# Editing a nanobody against a Desulfatiglans receiver domain

The target is a putative response regulator receiver domain protein from Desulfatiglans.

Target sequence: MGEHPSVKVLIVEKSAEISQTLKSILEKRGFDISMEPGAEKGLQLLKEGGVALAFAGSTEEGIPTLELMRKIVMQSPMTSLILISELGNEELHEKAEGYGILGNIRPQAPTDGLDELIDTFDNIHKTLRTRK

Starting nanobody, numbered sequentially along the chain: QVQLQESGGGLVQPGGSLRLSCAASGSSFRINKMGWYRQAPGKQREQVATILAVGLTFYADSVKGRFTISRDNAKNTVYLQMNSLKPEDTAVYYCNARYREGWFNVGVSWGQGTQVTVSS

In silico complex, binder last:
Amino acid sequence: MGEHPSVKVLIVEKSAEISQTLKSILEKRGFDISMEPGAEKGLQLLKEGGVALAFAGSTEEGIPTLELMRKIVMQSPMTSLILISELGNEELHEKAEGYGILGNIRPQAPTDGLDELIDTFDNIHKTLRTRK
Amino acid sequence: QVQLQESGGGLVQPGGSLRLSCAASGSSFRINKMGWYRQAPGKQREQVATILAVGLTFYADSVKGRFTISRDNAKNTVYLQMNSLKPEDTAVYYCNARYREGWFNVGVSWGQGTQVTVSS
Repeated sequence: MGEHPSVKVLIVEKSAEISQTLKSILEKRGFDISMEPGAEKGLQLLKEGGVALAFAGSTEEGIPTLELMRKIVMQSPMTSLILISELGNEELHEKAEGYGILGNIRPQAPTDGLDELIDTFDNIHKTLRTRK
Repeated sequence: QVQLQESGGGLVQPGGSLRLSCAASGSSFRINKMGWYRQAPGKQREQVATILAVGLTFYADSVKGRFTISRDNAKNTVYLQMNSLKPEDTAVYYCNARYREGWFNVGVSWGQGTQVTVSS
């Protein structure tokens, strides 16, 4: 049995510190990581296909996180999405939850709750990563 | 935890139609996203159709124009109308739901699957 292709993850976030922290954890979990500080390049990579999970945070362009979320969902609806934002729970419930995001992590504590979100993603995609 | 039950699969000739149903049940949950996946023998499971709580729908290119996903919110049930079926549509079809319990608990449930066979 040869190696299976790694599941692709895209991190759209201008903070190198946040992106590197996420990348380190995700690589230990076996993911293949691309990092883009800009929304335009991030959306272009999603358009190419094959990205199973994306993180969407602050971008070089400075577009609102909910706007980036909507663009990702409309362009790549089969990609699971985690936001990186300071948005409060009520705003997330009212404006993001109905778009089917997996959740939100906080920029100042990006590892809090991250393992649970990755576990949820793995539950969605377990059979996609392993042939029966 | 949310339980999903699929129904409506079966054997049909090419060009035929089937309607799949997936009912969600449980306590104290909000469905954010439901969809249909399929898996043919020896192949990876693939997404077929998705409906979001905001009402947006999405389809795999291979089924656009032939399949329609819809939802009855009162029954927490989604449907997949499959028309103009082809042998390539043969697979086990799985329902998937992403849901929340409260602010922070993200849940995912899979149905047991329903077989669709398109054969002469």

All structures and binding outcomes here are computed predictions, and none has been tested experimentally.

## CDR1 and the helix beside CDR2

Trial 1 pairs F58V in CDR2 with F104W in CDR3, and predicted binding is weaker. The binder's F58 lies across the target's V73 and M74, at the end of a helix, and P77 just beyond. The smaller valine reaches only P77. Binder W104, meanwhile, loses the contact phenylalanine made with target N89. Either loss could be responsible.

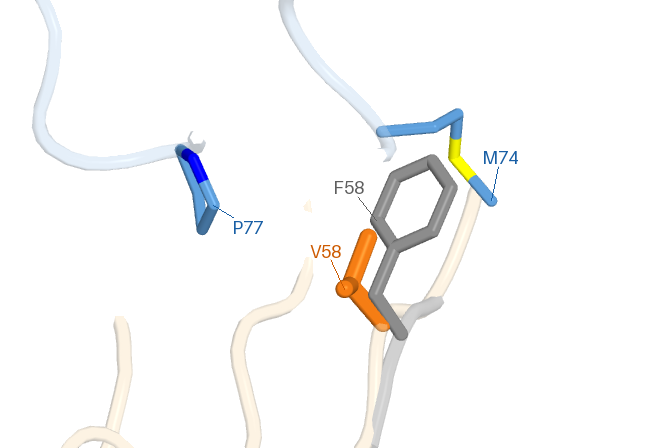
F58V near target M74 and P77, with the old binder laid onto the new pose, the old side chain in gray, the new one in orange and target residues in blue. Only one of the repeated predictions is pictured each time, with dashes for its possible hydrogen bonds; the discussion ignores those that don't recur across predictions.

Trial 2 tries R30I in CDR1, which weakens predicted binding. Arginine rests against the target's H93 and forms a salt bridge with its E97. Isoleucine only grazes H93 and has no charge to offer E97, a likely reason for the decline.

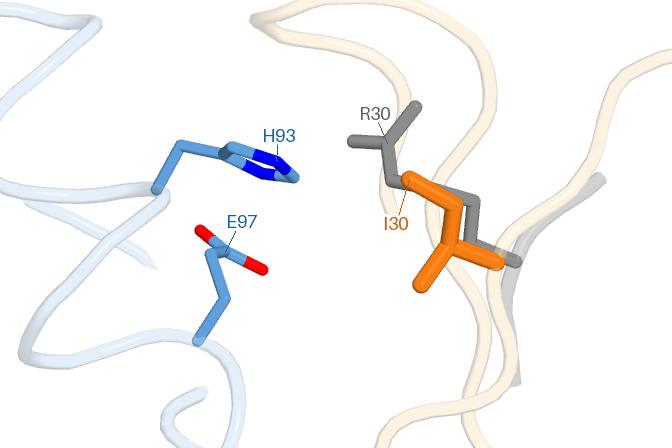
R30I with target H93 and E97.

With R30H in trial 3, predicted binding is again weaker. Histidine is shorter than arginine and mostly neutral, and it makes no lasting contact with the target. The binder's K33 also loses its hydrogen bond to the backbone of target P77. In this pose, arginine's reach and charge both appear useful.

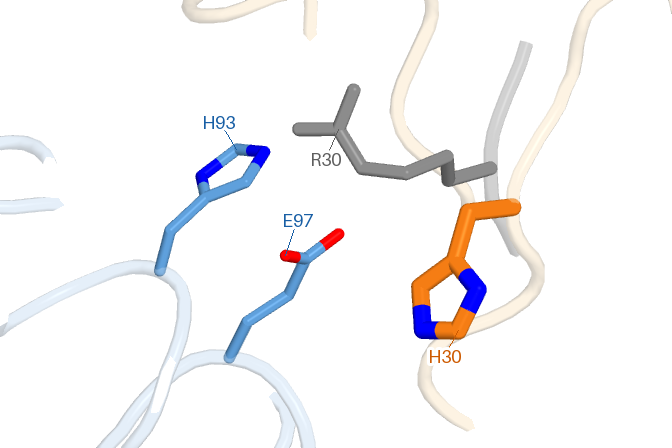
R30H with target H93 and E97.

Trial 4 combines R30N and F58L, and predicted binding is much weaker. The binder cannot be placed reliably, so there are no new contacts to read. Removing the salt bridge partner and the aromatic ring together may be too much, but their shares cannot be separated. The starting design remains the parent sequence.

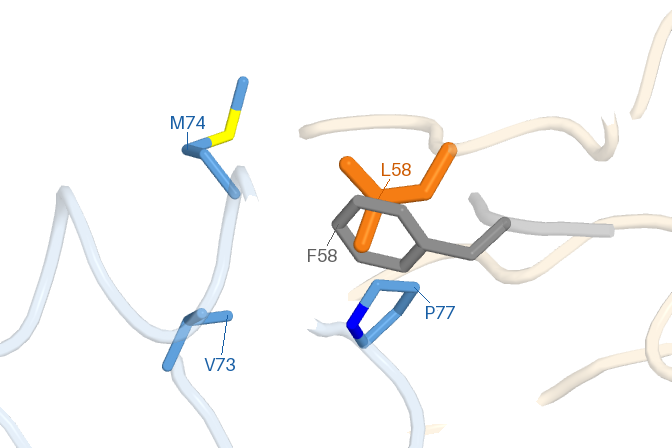
F58L with target V73, M74 and P77.

## The base of CDR3

Trial 5 makes R98F, and predicted binding is stronger. The binder's R98 hydrogen bonds to target S80 and touches I124. Phenylalanine instead settles against target L102, while the binder's framework W110 gains contact with L128. Binder K33 and R45 give up contacts with target G100 and T127, respectively. A nonpolar ring probably suits these leucine and isoleucine surroundings better than a charge that is costly to pull out of water. R98F joins the parent sequence.

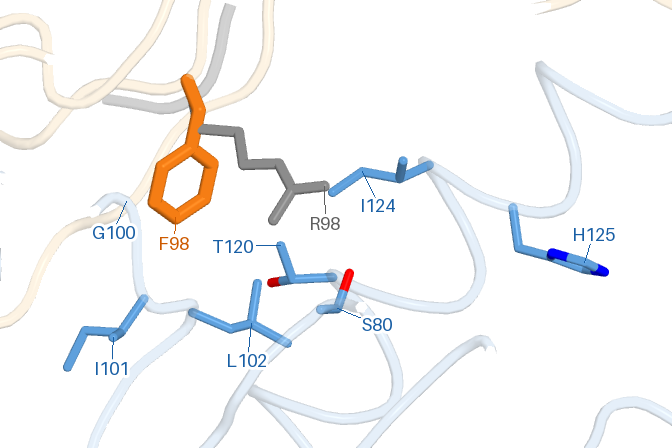
R98F with target residues including S80, L102 and I124.

## CDR2 and CDR3 along the target's loop

Trial 6 tests F58V alone on the new parent sequence, giving weaker predicted binding. Valine again keeps target P77 but loses V73 and M74, and a new contact between binder F98 and target I101 does not compensate. In this setting, the small side chain seems to leave too much of the hydrophobic patch uncovered.

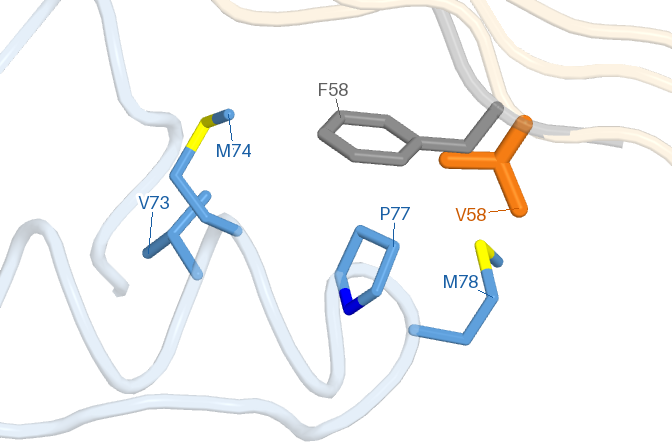
F58V with target V73, M74, P77 and M78.

In trial 7, L52G makes predicted binding much weaker. The binder's L52, in CDR2, leans on Y99 in the target's loop. With glycine there, no dependable pose emerges. Deleting the side chain removes that support and may also loosen CDR2.

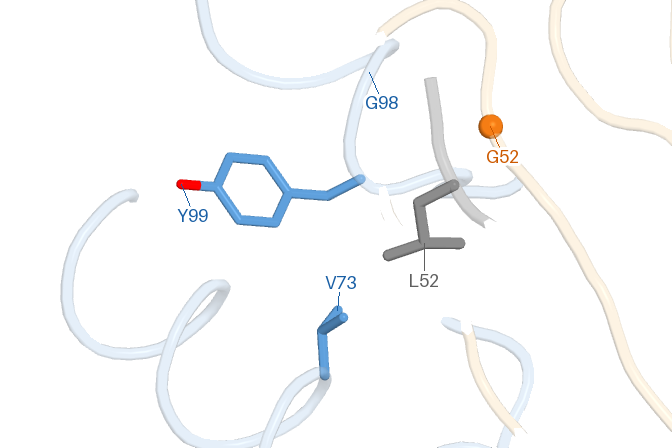
L52G with target V73, G98 and Y99.

Trial 8 puts L52H at the same position, and predicted binding comes out weaker. Histidine still touches target Y99, so the contacts alone do not explain the result. Its polar ring may pay a price for leaving water without gaining a hydrogen bond to the target.

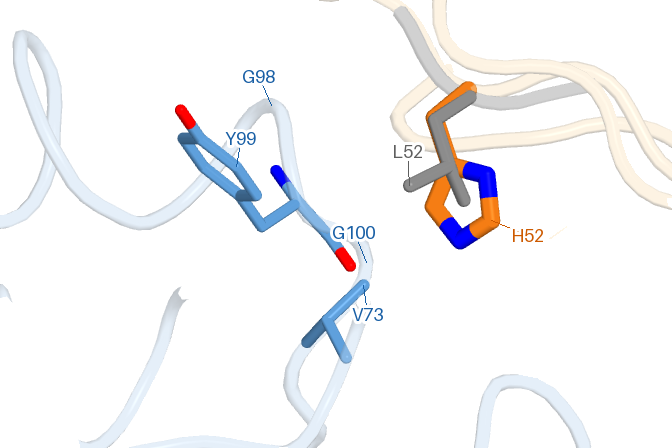
L52H with target V73, G98, Y99 and G100.

Predicted binding is weaker for R100F, the CDR3 edit in trial 9. The binder's R100 lies along target E97 and hydrogen bonds to the backbone of I101 and L102. Phenylalanine preserves the E97 contact but cannot donate hydrogen bonds. Small shifts follow, including binder F58 leaving target M74. The swap that helped at binder position 98 probably hurts here because exposed backbone oxygens need a polar partner.

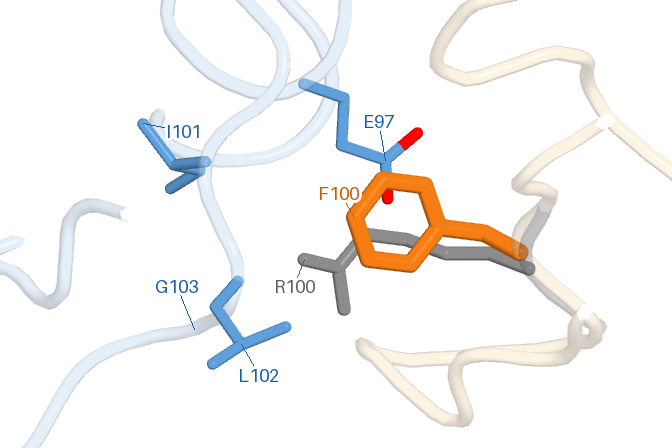
R100F with target E97, I101, L102 and G103.

Trial 10 adds a hydroxyl through F58Y, and the result is weaker predicted binding. Tyrosine keeps the contacts with target V73, M74 and P77 and adds a hydrogen bond to the V73 backbone, while binder V106 loses touch with target T120. The cause is unclear, but an extra hydrogen bond is evidently no guarantee of improvement.

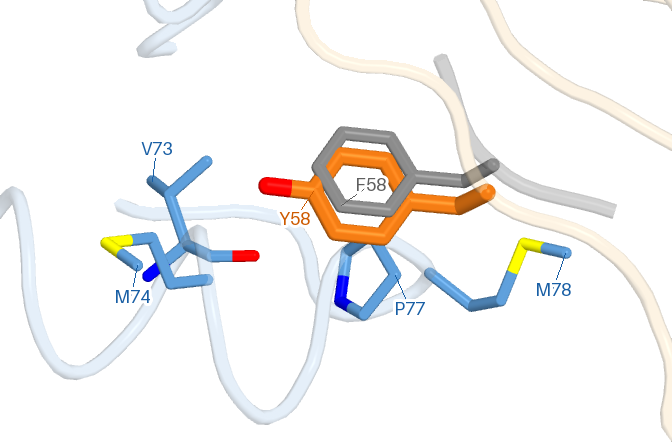
F58Y with target V73, M74, P77 and M78.

## The tip of CDR3

Trial 11 makes W103I and leaves predicted binding about the same. Tryptophan rests on the target's N89 and H93, whereas isoleucine only brushes N89. Elsewhere, binder F98 and V108 pick up target T120 and N123, and binder W110 loses L128. Either the tryptophan contributes little in this pose or the changes balance out. The parent sequence keeps W103.

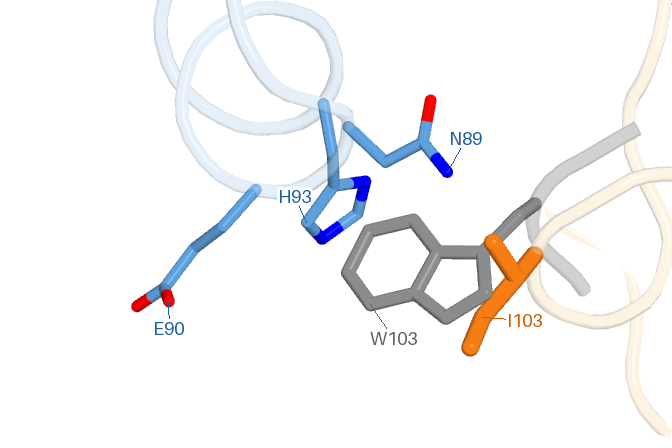
W103I with target N89, E90 and H93.

## CDR2 and CDR1 around target G98 and Y99

Trial 12, A53L, yields weaker predicted binding. Both alanine and leucine touch target G98 and form a backbone-to-backbone hydrogen bond with it, so the larger side chain finds no new partner. Binder R30 and F98 gain contacts, but F58 loses target M74. The extra bulk may nudge CDR2 out of its fit.

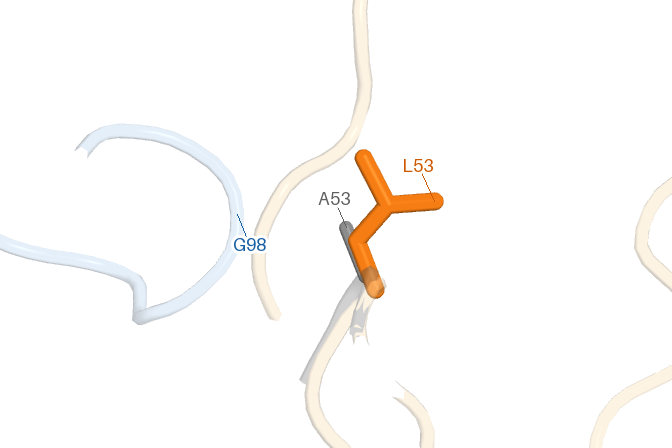
A53L with target G98.

L52P and L56I arrive together in trial 13, and predicted binding weakens. Proline still touches target Y99. Isoleucine keeps target M74 but loses the Y99 contact that binder L56 had, and binder R100 loses its hydrogen bond to the target's I101 backbone. Proline's rigidity or isoleucine's branching could each disturb CDR2.

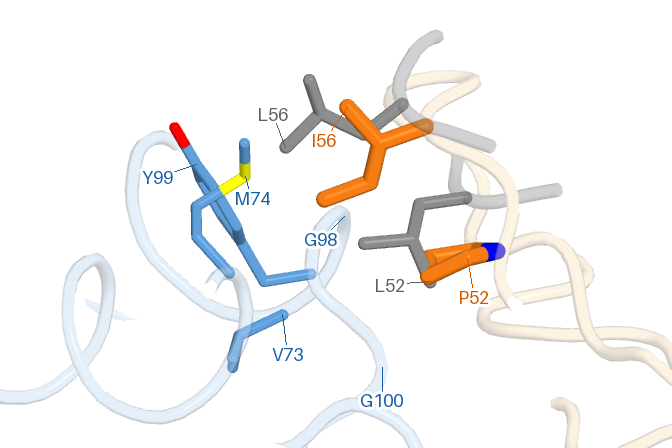
L52P and L56I with target V73, M74, G98, Y99 and G100.

Trial 14 tries L52M, and predicted binding is weaker here too. Methionine reaches target V73 as well as Y99, but binder L56 comes away from M74. That trade, or the cost of holding a flexible chain still, may outweigh the added reach.

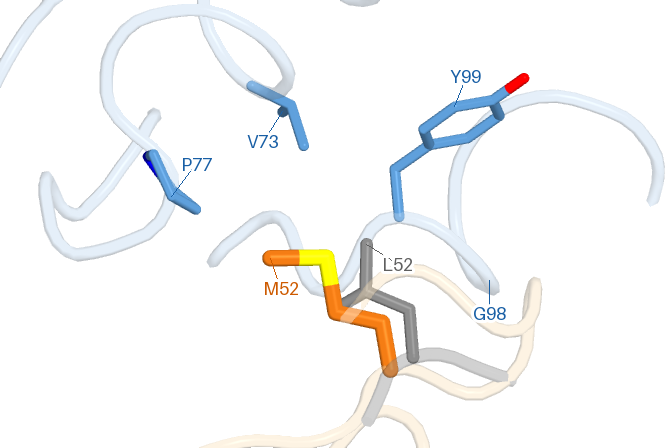
L52M with target V73, P77, G98 and Y99.

Trial 15 couples N32E in CDR1 with F58V, and predicted binding is stronger. The binder's N32 touches target E97, whereas the longer glutamate lies against G98 and G100 and hydrogen bonds to their backbone. Glycines leave the main chain accessible, and its NH groups are natural partners for a carboxylate.

The surrounding contacts shift as well. Binder V58 now touches target M74 and P77, binder Q47 and T50 close in on P77, and binder L52 meets V73. In exchange, binder R30 leaves target H93, L56 leaves Y99, and V54 loses its backbone hydrogen bond to G98. Since F58V alone was unfavorable on this parent sequence, the gain probably depends on N32E, though that edit is never tested alone. Both are carried forward.

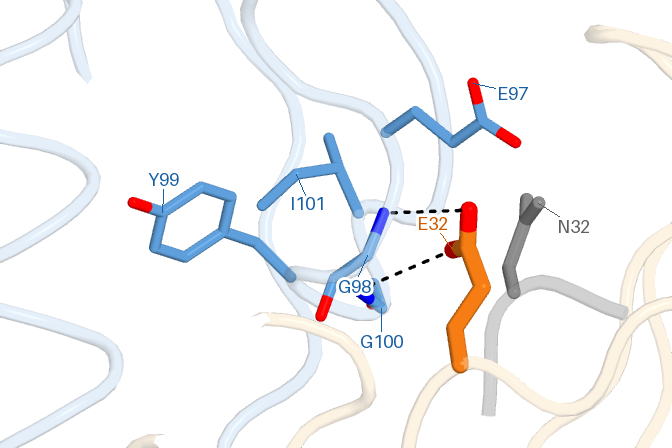
N32E with target E97, G98, Y99, G100 and I101.

In trial 16, L52Y strengthens predicted binding. Leucine now touches only target V73, while tyrosine spans V73 and Y99 and hydrogen bonds to the V73 backbone. Binder L56 regains target Y99, and binder E32 touches E97. Tyrosine seems to combine a broad packing surface with a well-placed polar tip, which none of the earlier replacements here offered. Those were tried with N32 and F58 present, however, so the new surroundings may matter too. L52Y enters the parent sequence.

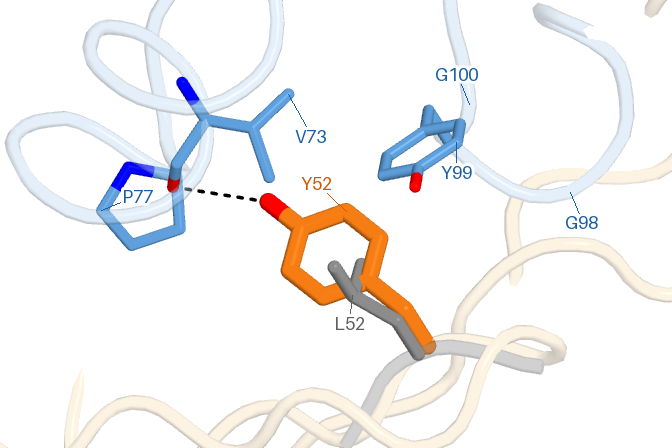
L52Y with target V73, P77, G98, Y99 and G100.

## The middle of CDR3

Trial 17 makes E101Y, with essentially no change in predicted binding. Neither side chain at this binder position holds a contact with the target, which likely explains the indifference. Binder A53 gains a contact with target G98, but the edit is not kept.

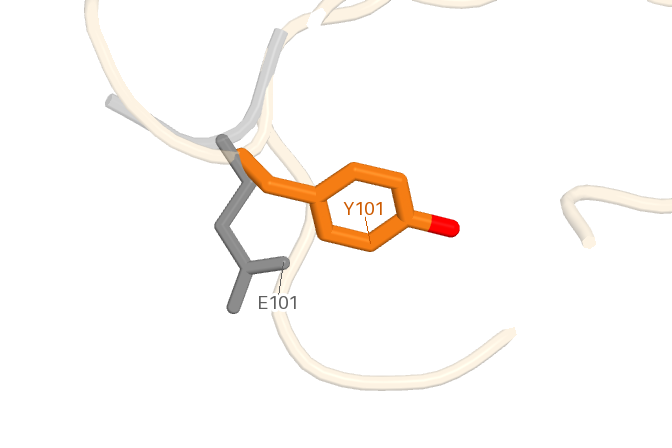
E101Y, with no target residue close enough to be drawn.

## What this target wants from a binder

The best design is the one from trial 16, carrying N32E, L52Y, F58V and R98F. Its predicted binding is much stronger than the starting design's, and its interface is modelled with confidence.

Final sequence: QVQLQESGGGLVQPGGSLRLSCAASGSSFRIEKMGWYRQAPGKQREQVATIYAVGLTVYADSVKGRFTISRDNAKNTVYLQMNSLKPEDTAVYYCNAFYREGWFNVGVSWGQGTQVTVSS

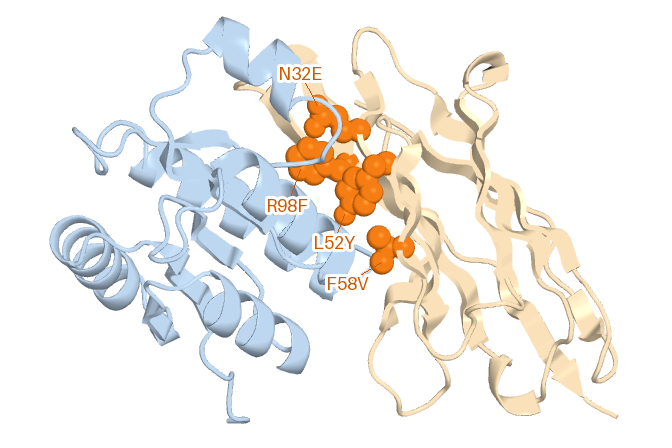
The final complex, with the target in pale blue, the binder in pale orange and the side chains that differ from the start as orange spheres.

The predictions favor nonpolar cover over two target surfaces. Around V73, M74, P77, M78 and Y99, the binder supplies Y52, V54, L56 and V58, helped by Y37, Q47 and T50. Valine at binder position 58 is favored only alongside E32, and phenylalanine does better without that partner. Around target L102, I124 and L128, the binder supplies F98, V108 and W110, with the ring at position 98 preferred to arginine.

Between these surfaces, the predictions favor polar side chains that reach the target's backbone. Binder E32 bonds to G98 and G100, despite sitting near the like charge of target E97. Binder R100 bonds to I101, K33 to P77 and Y52 to V73.

Some roles depend on the pose. Binder R30 is preferred early, yet its salt bridge is absent from the final interface. Binder W103 looks replaceable in trial 11, but ends up nestled among target L92, H93, A96 and nearby residues, with a hydrogen bond to N104.

The predictions argue against stripping the side chain from binder position 52, swapping alanine for bulky leucine at 53, or giving up the hydrogen bond donor at 100. An aromatic ring at binder position 101, out of the target's reach, brings no predicted benefit.